The target is a PadR family transcriptional regulator from Myxococcota.

Target sequence: MQDDLHKEASAWRSQLRKGTLELAVLLLLRRGRRYGLEIVDVLNEAGLGISEGSIYPLLSRLKAEKKVTTEWVQAEAGHAHKYYELTDHGRQTCSLLLEAWRDYVAAFDRLAGKKG

Starting nanobody, numbered sequentially along the chain: QVQLVESGGGSVQAGGSLRLSCAASGQTSILIVMGWFRQAPGKEREGVAALDTDDGGAYYADSVKGRFTVSLDNAKNTVYLQMNSLKPEDTALYYCAAISRGSFSLSDHGYFDYWGQGTQVTVSA

Modelled complex:
Amino acid sequence: MQDDLHKEASAWRSQLRKGTLELAVLLLLRRGRRYGLEIVDVLNEAGLGISEGSIYPLLSRLKAEKKVTTEWVQAEAGHAHKYYELTDHGRQTCSLLLEAWRDYVAAFDRLAGKKG
Amino acid sequence: QVQLVESGGGSVQAGGSLRLSCAASGQTSILIVMGWFRQAPGKEREGVAALDTDDGGAYYADSVKGRFTVSLDNAKNTVYLQMNSLKPEDTALYYCAAISRGSFSLSDHGYFDYWGQGTQVTVSA
Repeated sequence: MQDDLHKEASAWRSQLRKGTLELAVLLLLRRGRRYGLEIVDVLNEAGLGISEGSIYPLLSRLKAEKKVTTEWVQAEAGHAHKYYELTDHGRQTCSLLLEAWRDYVAAFDRLAGKKG
Repeated sequence: QVQLVESGGGSVQAGGSLRLSCAASGQTSILIVMGWFRQAPGKEREGVAALDTDDGGAYYADSVKGRFTVSLDNAKNTVYLQMNSLKPEDTALYYCAAISRGSFSLSDHGYFDYWGQGTQVTVSA
């Protein structure tokens, strides 16, 4: 019974992370351009638990939707990283999604009995 | 799950040309970089050329700049290596390689997750 509850909570967190990953990435890029592994590291440090397998398909989609642009930058020792930077469209998307998220959280807080 | 299959290897005299092909199959939409490595007998595997599958940006090892060209046919999910002005030093087993990450180095084959079986190129004096 305890194991079933932990599995249910884990599944819920996974769905929540999946549903909010775009907003999380846009918020991070709003602070500055980043490359994919850097994005994974920062989001994991924030407790969001994101894999490389999740991030790169999302980044490719964001580029296709013209929310980001990309540039390869050569680092030390001949390493290259593909950096992602928000476009104006990406910044507008980020703002709209963040407002929608704040409204959603406020609605849940009301259901949970928090005072306004 | 990506499979890479090379073709086009063979024997040629110094100064000649060859074109290698690498056909990708499976979940090819996850690939961000495709490229070529080579390994001569008794030597370490070294990067030759790589290309971003989205914007076509190409990168070359110094030893092949100006002689080799990497290109992509998106419709066929196939990357090519055009090798001109071949030298005996270019003799090696040539591997196609790919990654699904946005970071790589031609100096570090460890960045590449997917590998072909290799195709032999032999350049005689």

All structures and binding outcomes here were predicted by computation, and none was measured.

## Design 1: Gly57Phe

Gly57, in the binder's CDR2, had no steady contact with the target. After Gly57Phe, the binder was predicted to hold on far more tightly. The new ring packed against target Trp72, binder Tyr59 moved from Trp72 to hydrogen-bond with target Gln74, and binder Arg101 gained a salt bridge to target Glu52. Covering the large indole probably drove the gain. This design became the parent, the basis for further edits.

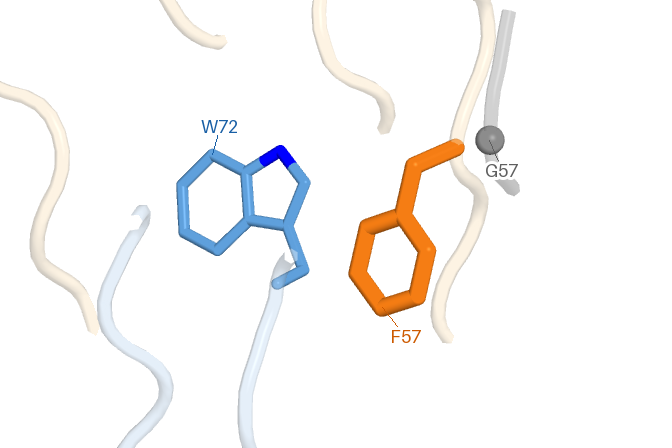
Gly57Phe beside target Trp72, with the old side chain gray, the new one orange and target residues blue. Throughout, dashed lines are the polar contacts of just the one model drawn; the text counts only contacts that most of the models share.

## Design 2: Ile32Asp/Val33Leu/Arg101Glu

In CDR1, Ile32 and Val33 lay against target Tyr56 and Trp72, respectively, while Arg101 in CDR3 touched target Leu37, Glu52 and Tyr56. The variant was a far weaker predicted binder than the parent. No reliable complex emerged. Repulsion between the new Glu101 and target Glu52 may have contributed, but the edits were not separated.

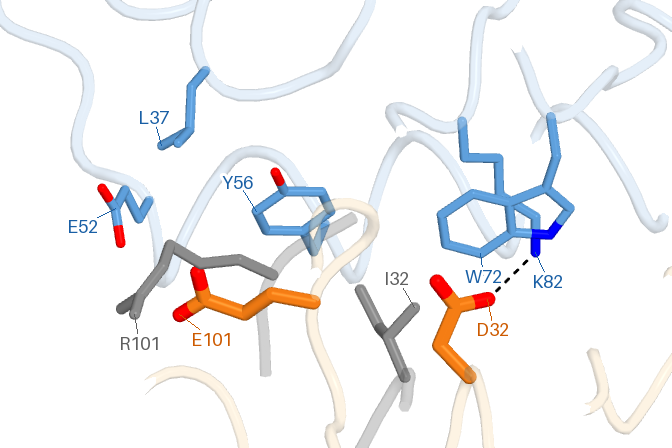
Arg101Glu and Ile32Asp near target Leu37, Glu52 and Tyr56.

## Design 3: Ile32Phe/Asp55Glu/Phe57Gly

Ile32 touched target Tyr56, Asp55 in CDR2 paired with target Lys63, and Phe57 covered target Trp72. Predicted binding deteriorated sharply. Phe32 reached target Tyr56 and Lys82, and Glu55 kept the salt bridge while hydrogen-bonding to target Thr70, but Gly57 lost its hold. Removing the ring that helped in design 1 was a likely contributor.

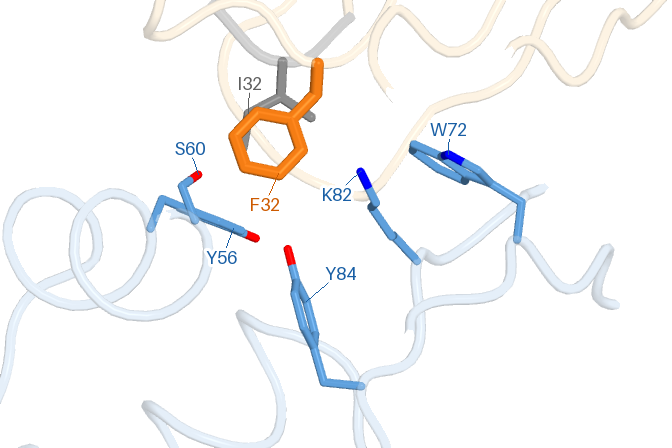
Ile32Phe among target Tyr56, Trp72 and Lys82.

## Design 4: Arg101Pro/Tyr111Lys

Arg101 lay against the target's helical patch of Leu37, Glu52 and Tyr56, and Tyr111, also in CDR3, packed and hydrogen-bonded with target His79. All told, the variant bound much more weakly in the model. Its placement was uncertain. Proline could have distorted the loop, and lysine offered His79 no ring.

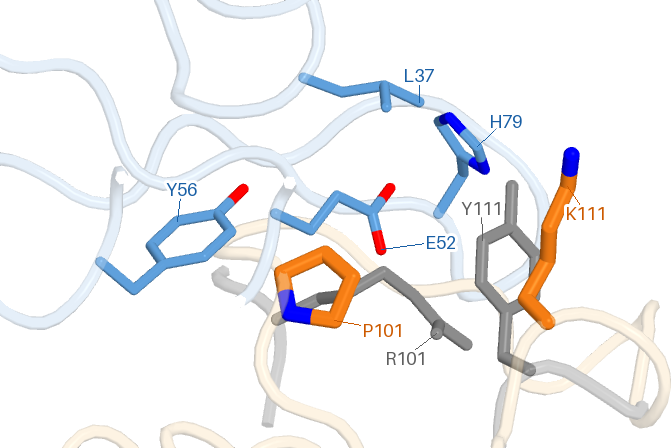
Arg101Pro and Tyr111Lys with target Leu37, Glu52, Tyr56 and His79.

## Design 5: Phe57Ile/Tyr59Asn/Ser107Ile

Phe57 and Tyr59 rested on target Trp72 and Gln74, while Ser107 in CDR3 had no lasting contact. The mutant was expected to bind far less avidly than the parent. Ile57 only grazed Trp72, Asn59 lost Gln74, and Ile107 merely brushed target Gly78. Shrinking both CDR2 rings probably left this target strand poorly covered.

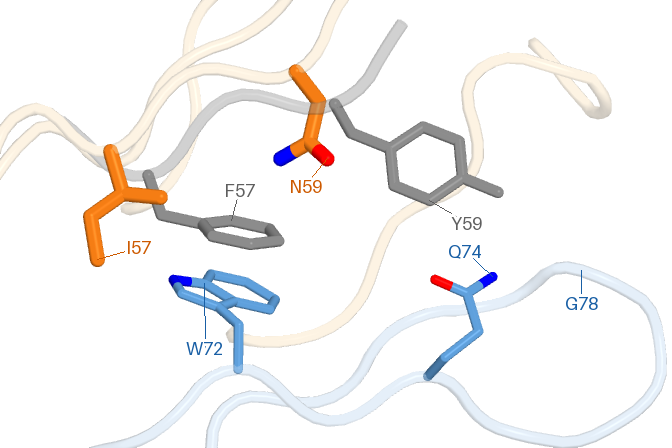
Tyr59Asn and Phe57Ile near target Trp72 and Gln74.

## Design 6: Tyr111Val

Tyr111 offered target His79 both packing and a hydrogen bond. Upon Tyr111Val, the modelled complex formed less readily. Valine made no steady contact, and CDR2 lost polar links to target Lys63 and Gln74. A short side chain with no hydroxyl apparently could not engage the histidine.

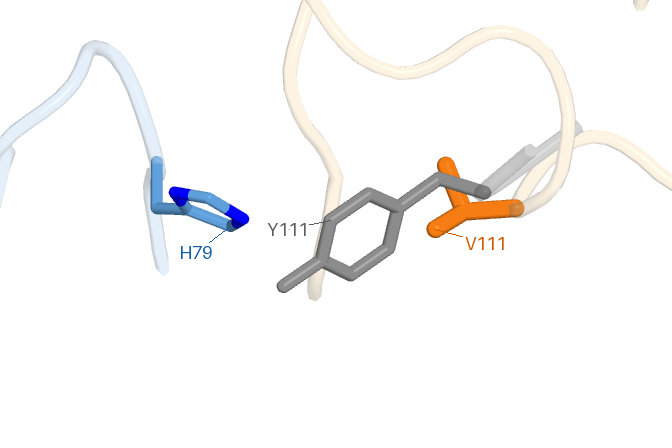
Tyr111Val beside target His79.

## Design 7: Asp52Glu/Asp54Glu

In CDR2, Asp52 hydrogen-bonded to target Trp72 and paired with target Lys82, while Asp54 paired with target Lys63. After these edits, the predicted hold was far looser than the parent's. The binder found no dependable position. Since charge was conserved, the extra length at one or both sites probably misplaced a carboxylate.

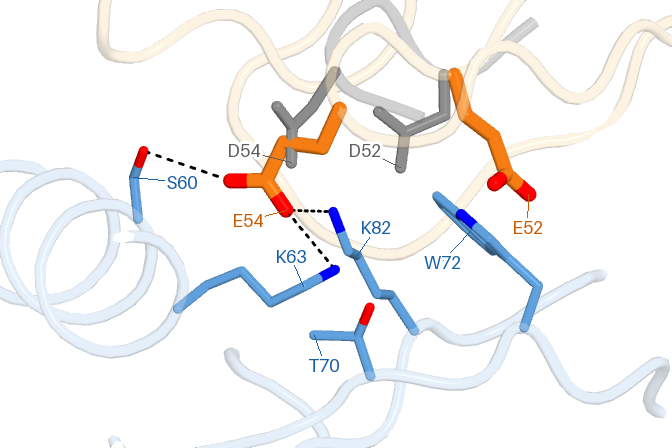
Asp52Glu and Asp54Glu with target Lys63, Trp72 and Lys82.

## Design 8: Phe57Thr

Phe57 packed against target Trp72. The threonine variant was a weaker predicted binder than the parent. Thr57 hardly reached the indole, binder Tyr59 fell back onto it, and salt bridges to target Lys63 and Glu52 disappeared. Threonine was probably too small to replace the ring.

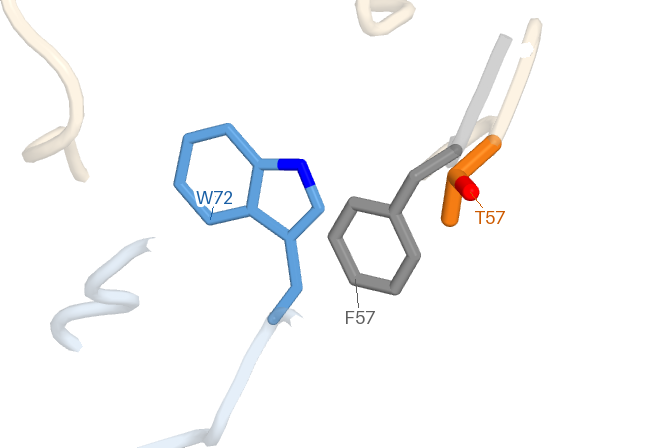
Phe57Thr beside target Trp72.

## Design 9: Asp55Tyr/Ser100Asp

Asp55 formed a salt bridge with target Lys63, and Ser100 in CDR3 skimmed target Tyr56. Computed binding deteriorated greatly. With no trustworthy structure, the cause remained open. One edit removed an acid beside a lysine, and the other added one near the helix carrying target Glu52.

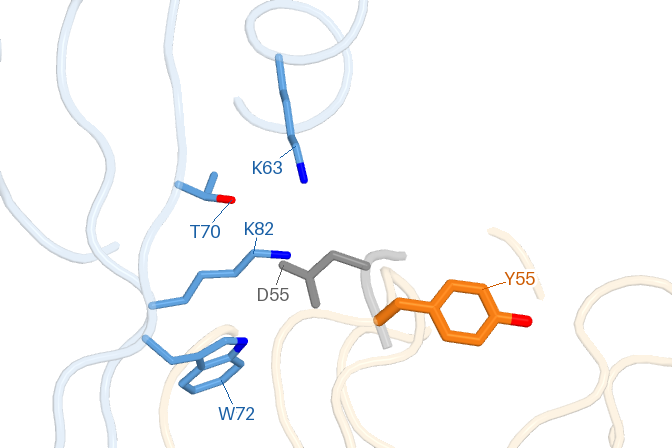
Asp55Tyr near target Lys63, Thr70 and Lys82.

## Design 10: Arg101Phe

Arg101 packed on target Leu37, Glu52 and Tyr56, and paired with the glutamate's charge. All told, Arg101Phe was predicted to bind more weakly. The ring kept contact with Glu52 and Tyr56 but lost Leu37 and the salt bridge. A rigid, flat side chain may have fitted this patch less well.

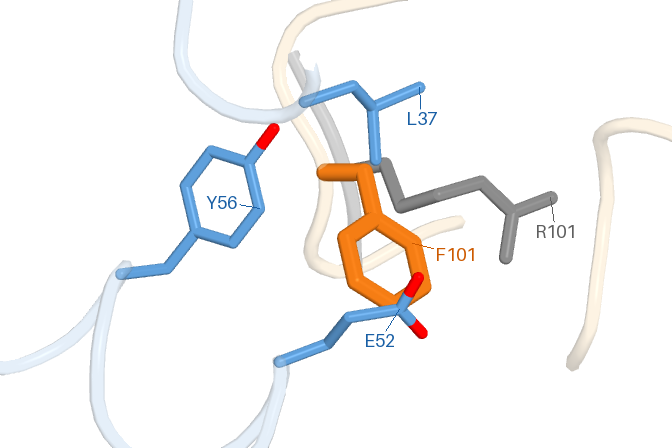
Arg101Phe against target Leu37, Glu52 and Tyr56.

## Design 11: Phe57Leu/Tyr111Thr

Phe57 and Tyr111 engaged target Trp72 and His79, respectively. The mutant was expected to bind less avidly than the parent. Leu57 still packed on Trp72, but binder Tyr59 left target Gln74, and Thr111 scarcely touched His79. As in design 6, shortening residue 111 probably contributed.

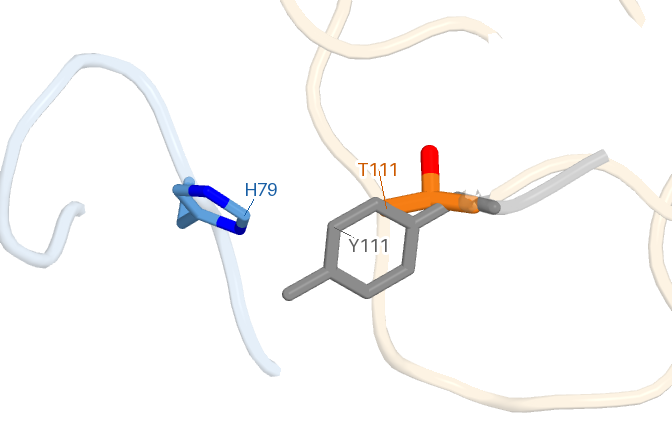
Tyr111Thr beside target His79.

## Design 12: Tyr59Leu/Gly102Ala

Tyr59 packed and hydrogen-bonded with target Gln74, while Gly102 in CDR3 bonded through its backbone to target Tyr56 and Lys82. Upon these edits, the modelled complex formed more readily. Leu59 kept only the packing. Ala102 preserved the backbone bonds and set its methyl among target Tyr56, Trp72 and Lys82, plausibly filling a small cavity. Binder Asp54 gained a salt bridge to Lys82, and Asp55 switched to it from target Lys63. This design became the parent.

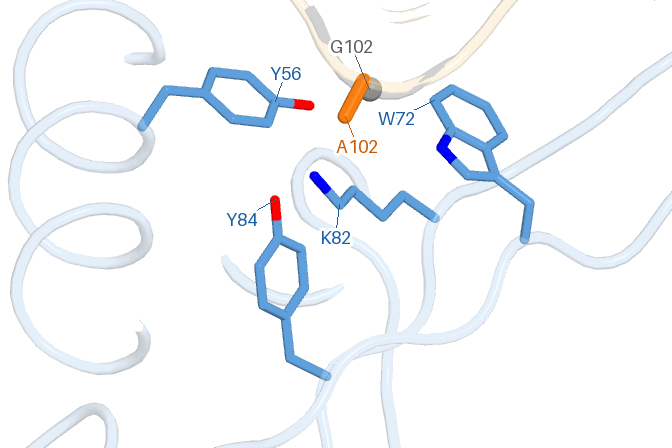
Gly102Ala among target Tyr56, Trp72, Lys82 and Tyr84.

## Design 13: Val33Pro/Phe57Pro

Both old residues touched target Trp72, and Phe57 now also reached target Ala80. After these edits, the binder was predicted to hold on far more loosely. No convincing arrangement was found. Proline restricts the backbone and lacks an amide hydrogen, so either edit could have deformed the surface facing Trp72.

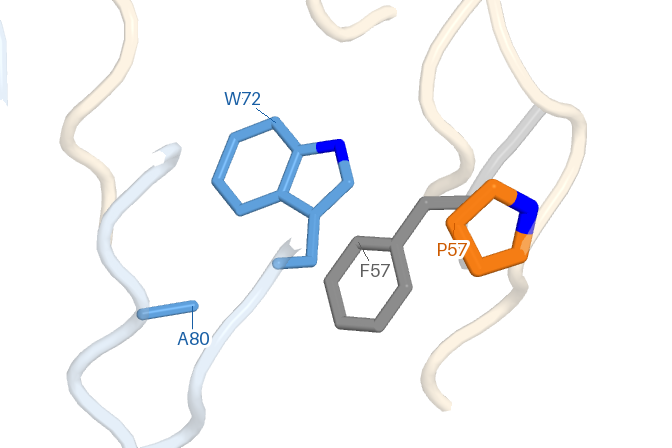
Phe57Pro near target Trp72 and Ala80.

## Design 14: Ala102Gly

Ala102 nestled among target Tyr56, Trp72 and Lys82. The glycine variant was a weaker predicted binder than the parent. The backbone bonds survived, but the methyl's packing vanished, as did the salt bridges from binder Asp54 and Asp55 to Lys82. Because Leu59 stayed, this isolated the benefit of alanine, which probably both filled space and steadied the loop.

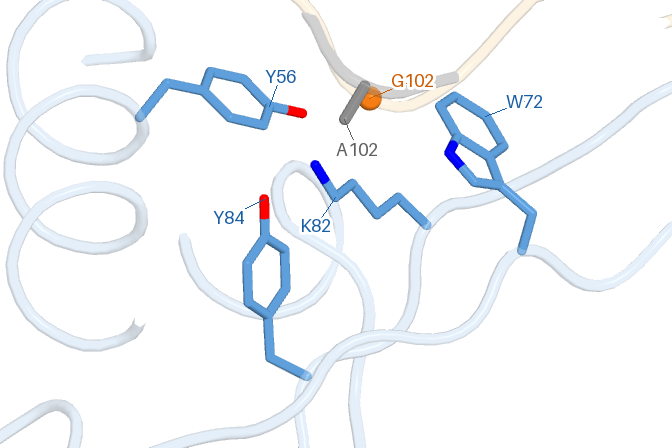
Ala102Gly among target Tyr56, Trp72, Lys82 and Tyr84.

## Design 15: Asp55Glu

Asp55 paired with target Lys82. With glutamate, predicted binding persisted essentially unchanged. Glu55 reached target Lys63, Lys82 and Thr70, but binder Asp52 lost its own salt bridge to Lys82. The gains and losses may have cancelled, and the parent was kept.

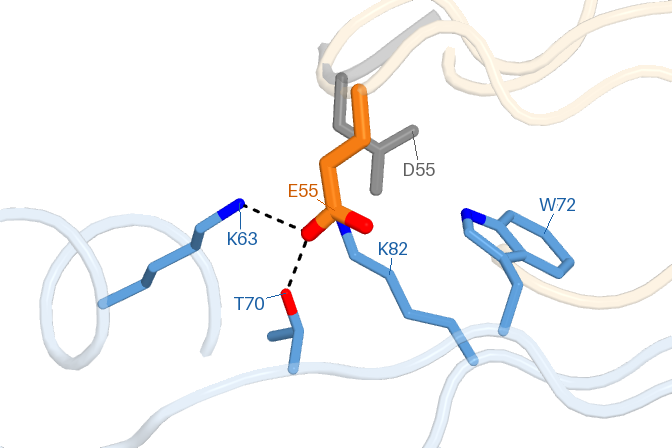
Asp55Glu with target Lys63, Thr70 and Lys82.

## Design 16: Val33Asn

Val33 lay against target Trp72. All told, Val33Asn bound far more weakly in the model. Asparagine still touched the indole, and although binder Tyr111 lost its hydrogen bond to target His79, the contacts hardly explained so large a drop. Burying a polar amide at a hydrophobic site may have been costly.

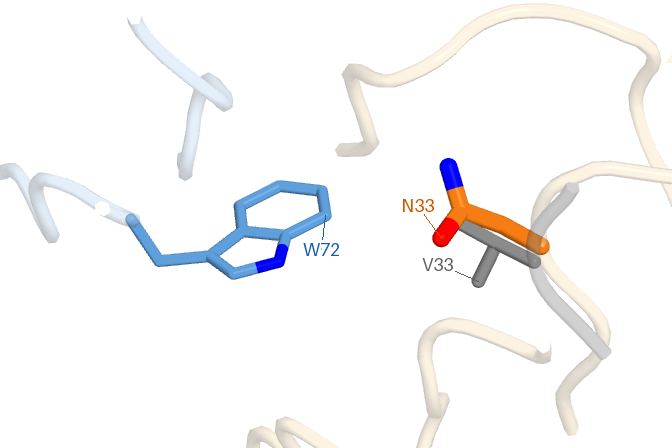
Val33Asn beside target Trp72.

## Design 17: Ile99Thr/Ser100His/Arg101Val

In CDR3, Ile99 had no steady target contact, Ser100 grazed target Tyr56, and Arg101 packed on target Leu37, Glu52 and Tyr56 with a salt bridge to the glutamate. The mutant was expected to bind more avidly than the parent. Thr99 stayed off the target, His100 hydrogen-bonded to Glu52, and Val101 retained all the packing. Histidine may have taken over arginine's polar role while valine covered the patch, though no edit was tested alone. All three were kept.

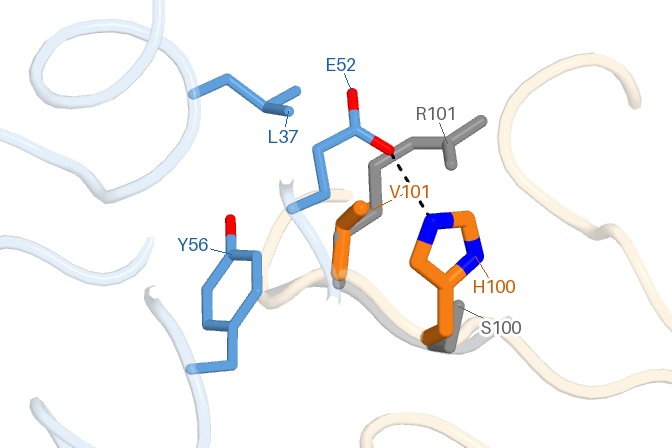
Arg101Val and Ser100His with target Leu37, Glu52 and Tyr56.

## What the predictions favor

Design 17 was the best overall. It carried Gly57Phe/Tyr59Leu/Ile99Thr/Ser100His/Arg101Val/Gly102Ala and was predicted to bind far better than the start, with a confidently modelled interface.

Final sequence: QVQLVESGGGSVQAGGSLRLSCAASGQTSILIVMGWFRQAPGKEREGVAALDTDDGFALYADSVKGRFTVSLDNAKNTVYLQMNSLKPEDTALYYCAATHVASFSLSDHGYFDYWGQGTQVTVSA

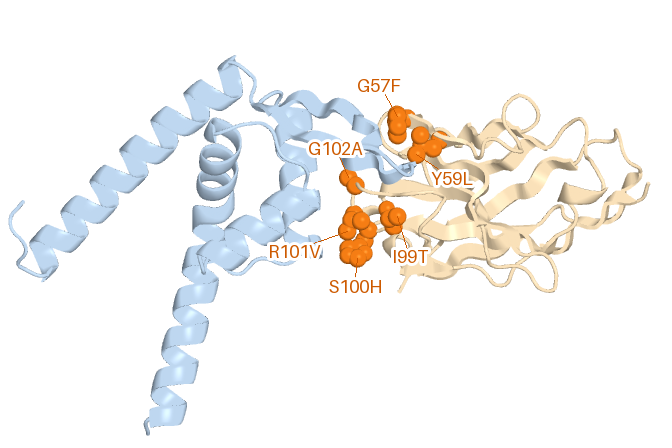
The final complex, with the target pale blue, the binder pale orange and side chains that differ from the start as orange spheres.

The predictions favored enclosing target Trp72, with an aromatic ring at binder position 57, hydrophobic valine at 33 and a small methyl at 102. Binder Phe104, never varied, also packed there, and the backbones of 102 and 104 hydrogen-bonded to the target strand at Lys82 and Ala80.

Target Lys63 and Lys82 were best met by acids, with aspartate at binder positions 52 and 54 and either aspartate or glutamate at 55. The helical patch of target Leu37, Glu52 and Tyr56 suited packing from binder Ile32 and residue 101, plus a polar partner for Glu52. Target His79 favored tyrosine at binder position 111, whereas leucine at 59 sufficed against target Gln74.

The single edits to avoid were threonine at binder position 57, asparagine at 33, phenylalanine at 101, glycine at 102 and valine at 111. Prolines at contact positions, added acids near target Glu52 and lengthening both Asp52 and Asp54 also fared badly in the predictions, though only as combined edits.